Student: The target is a TetR family transcriptional regulator from Salinicoccus: MASRSFFGTFGYEATSMSMIAEAVAIKKPSLYSHYSSKEEIFKDVLDKEMNDYVTYLERTLDDNERSVMDILRDLMKNMSLDSEGDASADFYYRYARYQPQELKAYIMDKYTDSENVARSLFDDIIERGKREGEIDGALSNAQIYSTYFLLADGLAVTPDFYGKDIQAAEFERVWEVFQRGVRPS

The starting nanobody, numbered sequentially along its chain, is: QVQLQESGGGLVQAGGSLRLSCTASGRTFLIHTMGWFRQAPGKDREFVAAIDWKDGSTDNAGSVKGRFTISRDNAKNTVYLQMNSLKPEDTAVYYCAASYLSAGGRENEYLYWGQGTQVTVSS

Folding the sequences together gives this model.
């Protein structure tokens, strides 16, 4: 937990084994008995964060009690408006844009794999939305997926510019356009 | 989600062989990697072998290399661990694990786990 916060806040290069050991109140040699390097700690953090993300998506999108549009609305809100101060979101967006040289292949493989899972899960819920008459069957799944995540990602990086009331209003504006764009005529 | 069920454990004499099976059910089309881990009494769980569900490439821990072989039958959603030349130090609970993401020997890479099957190797 402390390592995720340091890697997300200060970045991989600025985080040291000494900083991690001090934050969890253990001596540096004790940390080395479990991890040979900062790289190993980072990989464990990344593994956990990516698995938590795909598990969250699977559970959220596998909800047969609620309408597809309600599920998608709440998911977009949770990933954007309600993610402010979320250490997992900070970590995710930092390493989507920046990969340390020695970690680039590892990070890119995990992010690519998680994207493939996300696309598969969204194909399922979009097809359900089309079958249930909530989503326009003339739109491709790729059009809906790309639009949805571009909007969610864009909203997620804007909280630093607005207060919470303005952020909530912005979410509602974005959601209204998306919803009208994907529902049947 | 994916559910995993192991079978094939038991008691065997040193030098003998066992074949473990693990059958996956649920959203099996999302599986990228299947693996085997083991946990001896009083020890941490350790990696044994992994197989890429799509292309069949494998990775084995050094301690079991040449003795254990992981394989798959995608039609049956089943992965196998053939264990030959068994030693008393192979005694452990063996766990099947699955990941939606590319995974190797790191426990935290795996999302779903079976309940485990006991393998006991007598001297």
């Amino acid at each position: 937990m402390a390592s995720r916060s340091f890697f997300g806040t200060f970045g991989y290069e600025a985080t040291s084994m000494s900083m991690i050991a001090e934050a969890v109140a253990i001596k540096k040699p004790s940390l080395y008995s479990h991890y040979s390097s900062k790289e190993e700690i980072f990989k464990d953090v990344l593994d956990k964060e990516m698995n938590d993300y795909v598990t969250y998506l699977e559970r959220t999108l596998d909800d047969n009690e609620r309408s597809v549009m309600d599920i998608l609305r709440d998911l977009m809100k949770n990933m954007s408006l309600d993610s402010e101060g979320d250490a997992s979101a900070d970590f995710y967006y930092r390493y989507a844009r920046y990969q340390p040289q020695e970690l680039k292949a590892y990070i890119m493989d995990k992010y690519t794999d998680s994207e493939n899972v996300a696309r598969s899960l969204f194909d399922d819920i979009i097809e359900r939305g089309k079958r249930e008459g909530e989503i326009d069957g003339a739109l491709s799944n790729a059009q809906i997926y790309s639009t949805y995540f571009l909007l969610a990602d864009g909203l997620a990086v804007t909280p630093d510019f607005y207060g919470k009331d303005i952020q909530a209003a912005e979410f509602e504006r974005v959601w209204e356009v998306f919803q009208r764009g994907v529902r049947p005529s | 989600q994916v559910q995993l069920q192991e079978s094939g454990g038991g008691l065997v004499q040193a030098g003998g062989s066992l074949r473990l099976s693990c059958t996956a059910s649920g959203r099996t089309f999302l599986i990228h990697t299947m693996g085997w881990f083991r946990q001896a009494p009083g020890k941490d769980r350790e990696f044994v072998a992994a197989i890429d569900w799509k292309d069949g490439s494998t990775d084995n821990a050094g301690s079991v290399k040449g003795r254990f072989t992981i394989s798959r039958d995608n039609a049956k959603n089943t992965v196998y661990l053939q264990m030959n030349s068994l030693k008393p130090e192979d005694t452990a609970v063996y766990y099947c694990a699955a990941s939606y993401l590319s995974a190797g020997g790191r426990e935290n890479e795996y999302l779903y786990w079976g309940q485990g099957t006991q393998v006991t190797v007598s001297s």

Tutor: The structures and effects on binding discussed here are a model's predictions, presumably reasonable guesses, and none is a measurement.

Student: What does Asn108 to Asp, in the binder's CDR3, do?

Tutor: It is expected to reduce affinity greatly. Asn108 hydrogen-bonds through its backbone to the target's Asn51, whereas the variant has no reliable placement on the target. The added negative charge may be unwelcome near the target's Asp44 and Asp47.

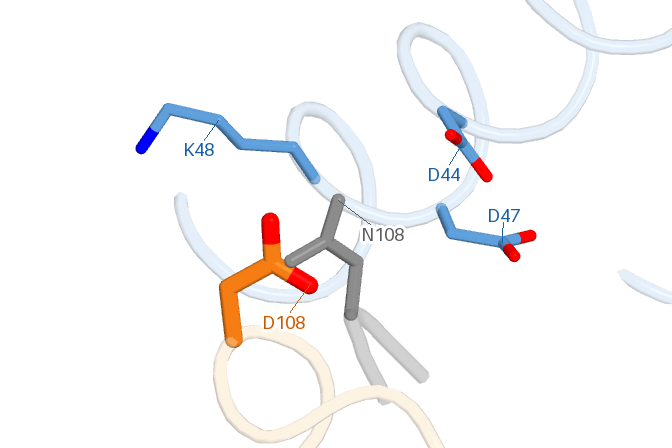
Asn108 to Asp near target Asp44, Asp47 and Lys48, with the old side chain gray, the new one orange and target residues blue. Dashes in these pictures mark polar contacts in a single prediction; the description keeps to bonds found in a majority of the models.

Student: How about Leu111 to Tyr, also in CDR3?

Tutor: A large drop in affinity is expected. Leu111 rests against the target's Asn51, and with tyrosine the model cannot settle on a binding arrangement. Perhaps the ring is too bulky to lie against that helix.

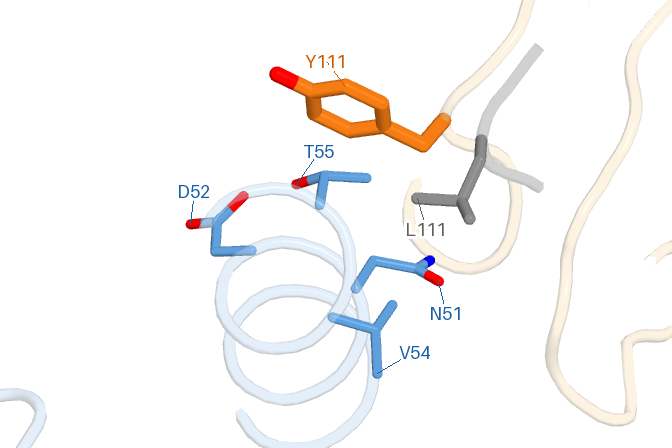
Leu111 to Tyr, with target Asn51, Asp52, Val54 and Thr55.

Student: And Glu109 to Gln, in the same loop?

Tutor: That is expected to enhance affinity, so it becomes the baseline. Glu109 forms a salt bridge with the target's Lys110 but also sits close to the like-charged Asp47. Neutral glutamine gives up the bridge and hydrogen-bonds to Asp47, so relief of repulsion probably outweighs the loss. Elsewhere, binder Arg27, Leu30 and Leu101 gain contact with target Leu121, Val117 and Asn51 respectively, while binder Arg106 leaves Lys43.

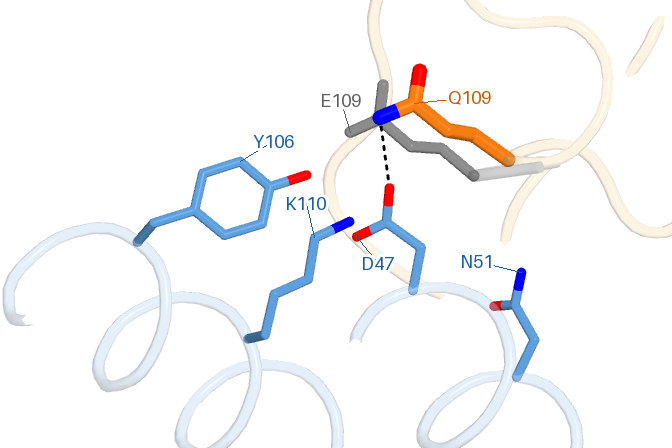
Glu109 to Gln, with target Asp47, Asn51, Tyr106 and Lys110.

Student: What if Asn108 to Tyr is combined with Gln109 to Tyr?

Tutor: The pair is expected to reduce affinity sharply. In the baseline, Asn108 only grazes the target's Asp44 and Asn51, while Gln109 bonds to Asp47. The variant has no dependable fit. Adjacent rings could crowd the loop, but neither substitution can be blamed individually.

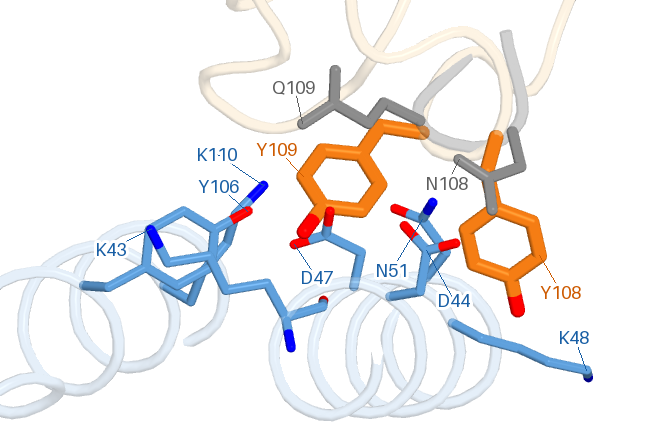
Asn108 to Tyr and Gln109 to Tyr, laid onto the earlier design's pose, near target Asp44, Asp47, Lys48 and Asn51.

Student: How does Asn108 to Asp fare with Gln109 present?

Tutor: It is expected to reduce affinity, so the baseline keeps Asn108. Aspartate still brushes the target's Asn51 but loses the faint contact with Asp44, consistent with like charges avoiding each other. Binder Ser102 also trades a backbone hydrogen bond to target Asp113 for a side-chain bond to Lys110.

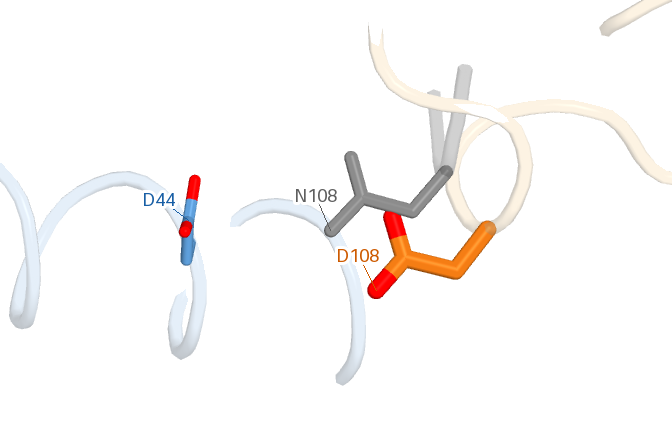
Asn108 to Asp beside target Asp44.

Student: What about Gly104 to Arg in CDR3?

Tutor: Affinity is expected to stay about the same. Neither glycine nor arginine makes lasting contact with the target here, so the added charge has no steady partner. The baseline retains glycine.

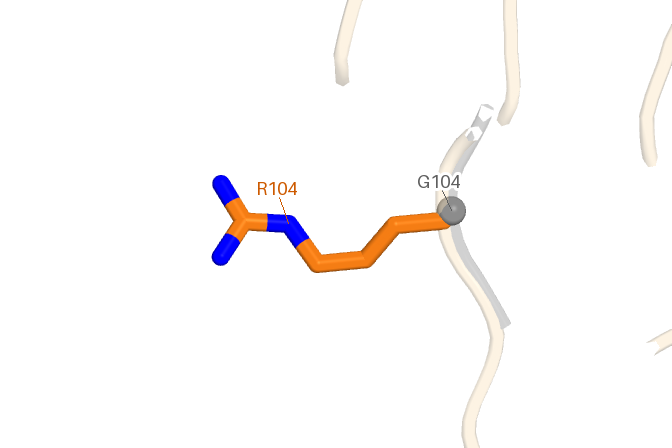
Gly104 to Arg, with no target residue close enough to be drawn.

Student: What happens with Tyr100 to Trp, in that loop too?

Tutor: The expected result is much lower affinity. Tyr100 lies against the target's Glu58 and Val117 and hydrogen-bonds to Glu58. Tryptophan keeps the packing and adds Val54, but the hydrogen bond disappears. Extra surface apparently cannot replace a well-placed hydroxyl.

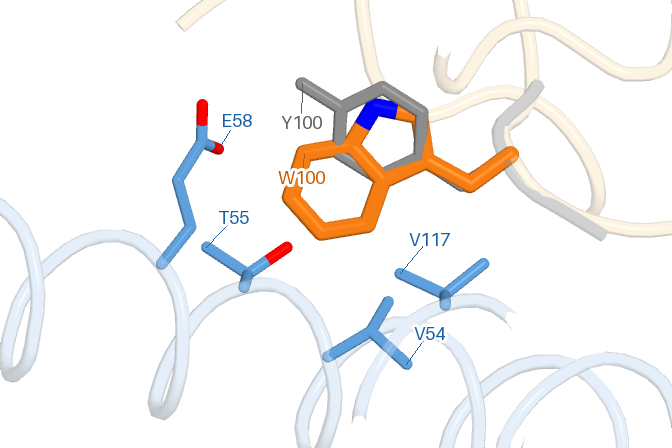
Tyr100 to Trp, with target Val54, Thr55, Glu58 and Val117.

Student: In CDR1, what do Arg27 to Tyr and Leu30 to Thr do together?

Tutor: They are expected to reduce affinity considerably. Arg27 forms salt bridges with the target's Glu58, Asp62 and Asp124 and touches Leu121, while Leu30 sits against Val117 and Leu121. The variant's position is uncertain. It removes both a charge suited to the acidic cluster and a nonpolar side chain suited to the adjoining patch, and either loss could matter.

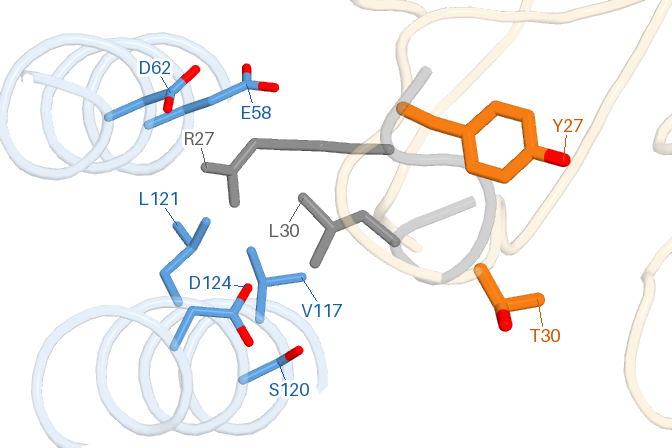
Arg27 to Tyr and Leu30 to Thr, with target Glu58, Asp62, Val117, Leu121 and Asp124.

Student: And Tyr100 to His?

Tutor: Affinity is expected to fall steeply, and no trustworthy arrangement emerges. Histidine can donate a hydrogen bond, but it is shorter and more polar than tyrosine. It may be unable to reach the target's Glu58 while also covering Val117.

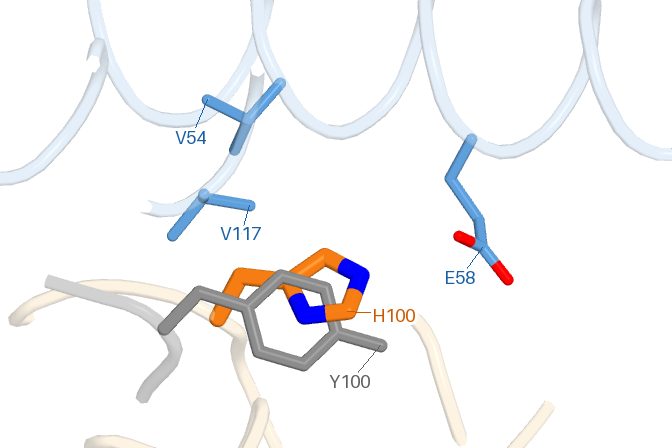
Tyr100 to His, with target Val54, Glu58 and Val117.

Student: What comes of Arg27 to Glu with Ser99 to Gln?

Tutor: This variant is expected to reduce affinity greatly, and the model cannot place it with confidence. Glutamate would put negative charge among the target's Glu58, Asp62 and Asp124, where arginine makes salt bridges. Repulsion is plausible, but Ser99, which only skims target Asn51 from CDR3, grows at the same time and may contribute.

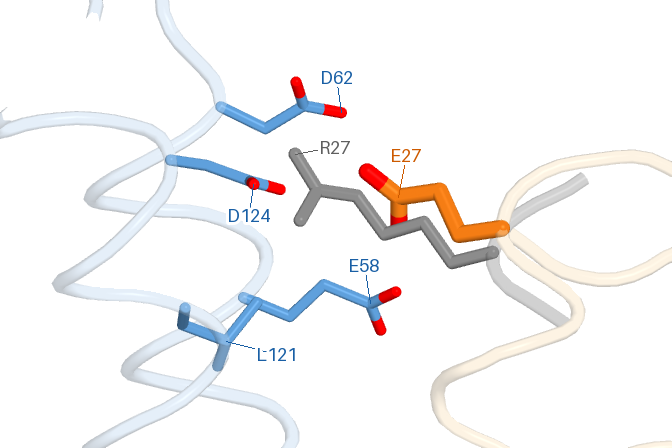
Arg27 to Glu, laid onto the earlier design's pose, with target Glu58, Asp62, Leu121 and Asp124.

Student: How about Leu30 to Phe plus Arg106 to Tyr?

Tutor: A major loss of affinity is expected. Leu30 fits against the target's Val117 and Leu121. The binder's Arg106, in CDR3, forms salt bridges with Asp44 and Asp47 and a hydrogen bond with the target's own Tyr106. No convincing complex remains after the change. Crowding by phenylalanine, loss of the positive charge, or both could be responsible.

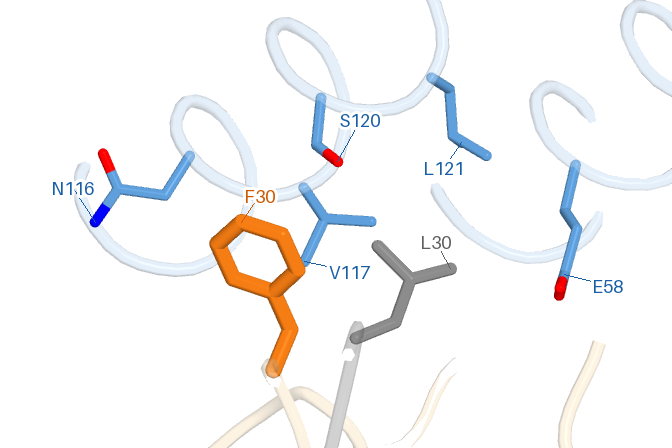
Leu30 to Phe, with target Glu58, Val117, Ser120 and Leu121.

Student: What does Ser102 to Lys do in CDR3?

Tutor: It is expected to leave affinity roughly unchanged, and the baseline keeps serine. Both residues hydrogen-bond through their backbone to the target's Lys110 and Asp113. Serine's side-chain bond to Asp113 is lost at little apparent cost, suggesting that the backbone does most of the work.

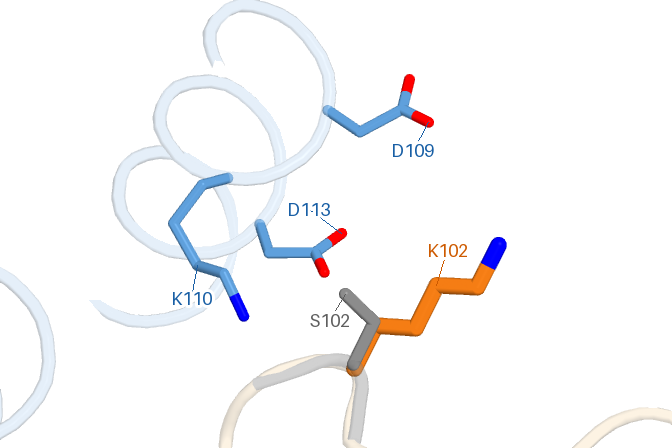
Ser102 to Lys, with target Asp109, Lys110 and Asp113.

Student: And Leu111 to Thr?

Tutor: Threonine is expected to enhance affinity and is carried into the baseline. Where leucine leans on the target's Asn51, threonine nestles against Thr55. Binder Leu30 also gains contact with target Ser120, and Gln109 with Asp47. A small, polar side chain may let the loop sit better on this polar stretch, which would also fit the tyrosine result at this position.

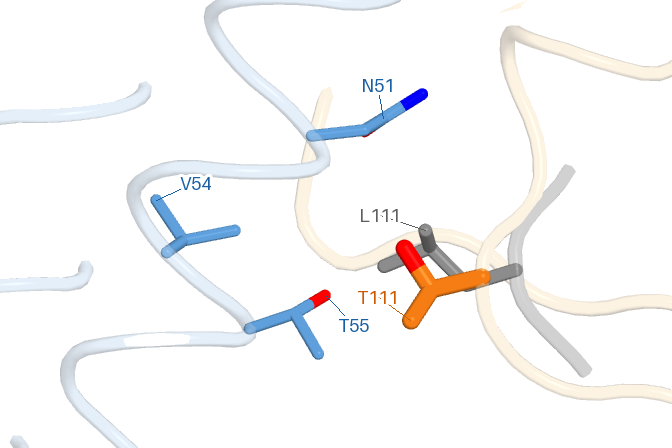
Leu111 to Thr, with target Asn51, Val54 and Thr55.

Student: What about Tyr100 to Phe?

Tutor: It is expected to reduce affinity by a wide margin. The ring still lies against the target's Glu58 and Val117, but the hydrogen bond to Glu58 is gone, and binder Leu30 loses Ser120. Since only the hydroxyl is removed, this points strongly to the importance of its bond.

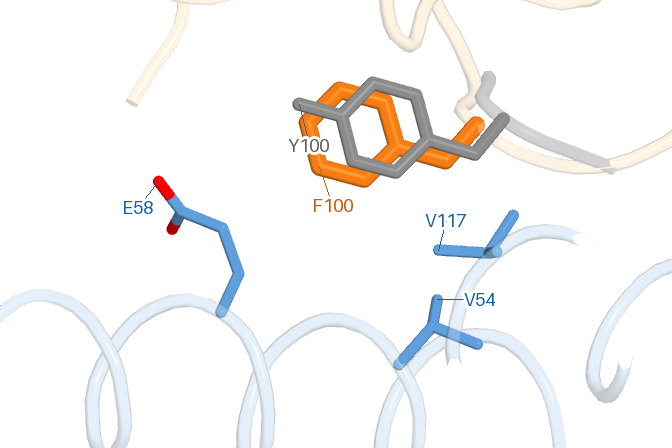
Tyr100 to Phe, with target Val54, Glu58 and Val117.

Student: What if Tyr100 to Ile comes with Tyr110 to Arg?

Tutor: Expected affinity drops sharply, and the binder finds no well-defined position. Isoleucine lacks both the ring and the hydroxyl that Tyr100 presents to the target's Glu58. The binder's Tyr110, also in CDR3, makes only glancing contact with target Asn51. The other variants make position 100 a likely cause, though arginine's share is unknown.

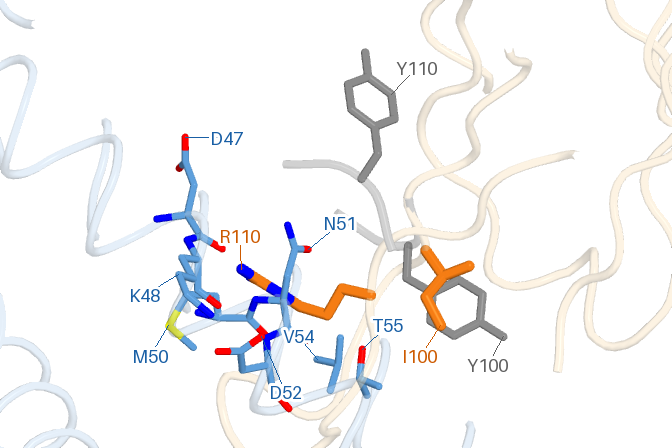
Tyr100 to Ile and Tyr110 to Arg, laid onto the earlier design's pose, near target Asp47, Asn51, Val54 and Thr55.

Student: And Tyr100 to Arg?

Tutor: This is expected to reduce affinity greatly. Arginine forms a salt bridge with the target's Glu58, hydrogen-bonds to Asn51 and Thr55, and lies against Val54 and Thr55, but abandons Val117. CDR1 changes too: Phe29 meets target Ser120 and Leu30 trades Ser120 for Glu58, while Arg27 loses Glu58 and Leu121. The new bonds seem to come at the expense of the surrounding fit.

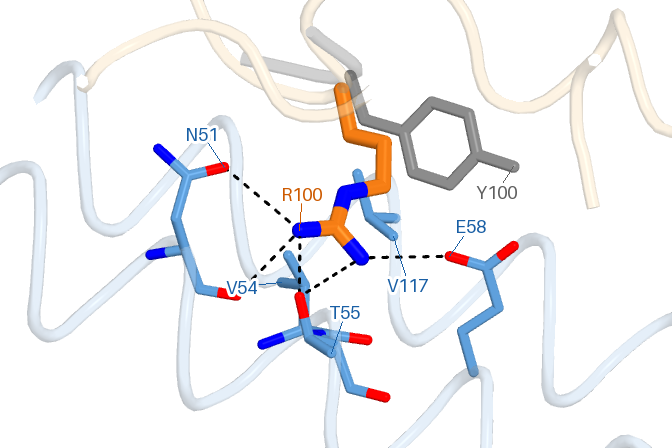
Tyr100 to Arg, with target Asn51, Val54, Thr55, Glu58 and Val117.

Student: What do Gly104 to Arg and Asn108 to Asp do together?

Tutor: The combination is expected to enhance affinity, and both enter the baseline. Where glycine has no steady partner, Arg104 forms salt bridges with the target's Glu40, Asp44 and Asp47 and lies along Lys43. Asn108, which in the preceding baseline hydrogen-bonds to Asp44 and Asn51, gives way to an aspartate resting against Lys48. Binder Gln109 switches its hydrogen bonding from Asp47 and Asn51 to Asp44, Arg106 gains a bond to Tyr35, and Leu101 leaves Asn51.

Neither substitution helps alone in the earlier predictions, so they may cooperate to reposition the loop. Those variants lack Thr111, however, which could also matter.

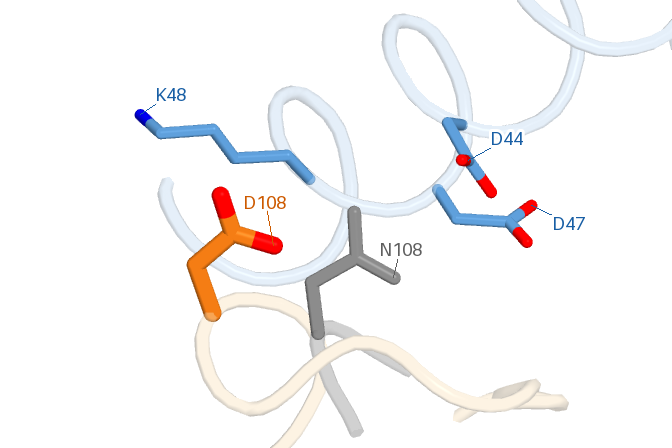
Asn108 to Asp, with target Asp44, Asp47 and Lys48.

Student: What does Arg104 to Leu do from there?

Tutor: Leucine is expected to reduce affinity, so arginine stays. The salt bridges with the target's Glu40, Asp44 and Asp47 vanish, and leucine finds no lasting contact. Binder Arg106 loses Tyr35, and Gln109 returns from Asp44 to Asp47. This supports a contribution from arginine itself in this setting, probably through its charge.

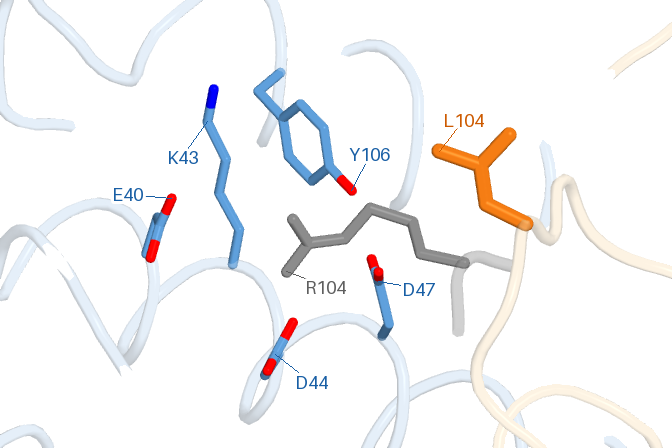
Arg104 to Leu, with target Glu40, Lys43, Asp44, Asp47 and Tyr106.

Student: Which design comes out best overall?

Tutor: The one carrying Gly104 to Arg, Asn108 to Asp, Glu109 to Gln and Leu111 to Thr. It has a confidently modelled interface and is expected to enhance affinity greatly over the start: QVQLQESGGGLVQAGGSLRLSCTASGRTFLIHTMGWFRQAPGKDREFVAAIDWKDGSTDNAGSVKGRFTISRDNAKNTVYLQMNSLKPEDTAVYYCAASYLSARGREDQYTYWGQGTQVTVSS

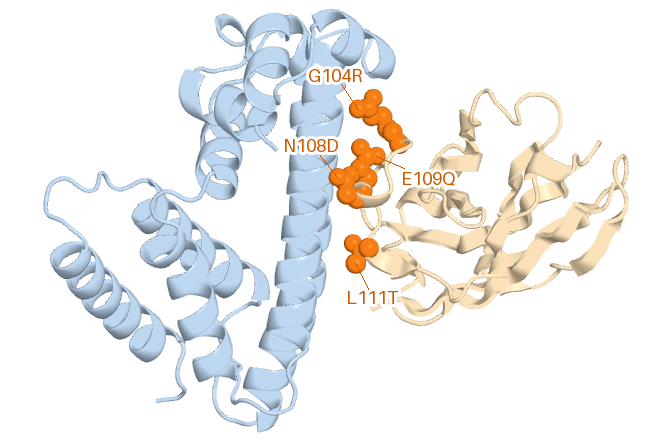
The final complex, with the target pale blue, the binder pale orange and side chains that differ from the start as orange spheres.

Student: So what does this target want from a binder?

Tutor: The predictions favor positive or neutral polar groups facing its acidic helical surface. Binder Arg27 pairs with target Glu58, Asp62 and Asp124, while Arg104 and Arg106 serve the cluster of Glu40, Asp44 and Asp47. Arg27 and Arg106 are only ever replaced alongside other residues, so their individual importance is less certain.

The clearest preference is tyrosine at binder position 100, with its ring against target Val117 and its hydroxyl bonded to Glu58, which binder Gln1 and Tyr112 also engage. Nearby, Leu101 covers target Met50 and Val54, and Leu30 touches Ser120, while position 102 contributes mainly its backbone. Position 109 favors a neutral amide, and position 111 favors small, polar threonine, which hydrogen-bonds to target Asn51 and Thr55 in the final design.

The predictions argue against replacing Tyr100, putting a bulky ring at 111, or placing negative charge beside the target's carboxylates. Aspartate at 108 is favored only in the company of Arg104 and Thr111, where it rests against the target's Lys48.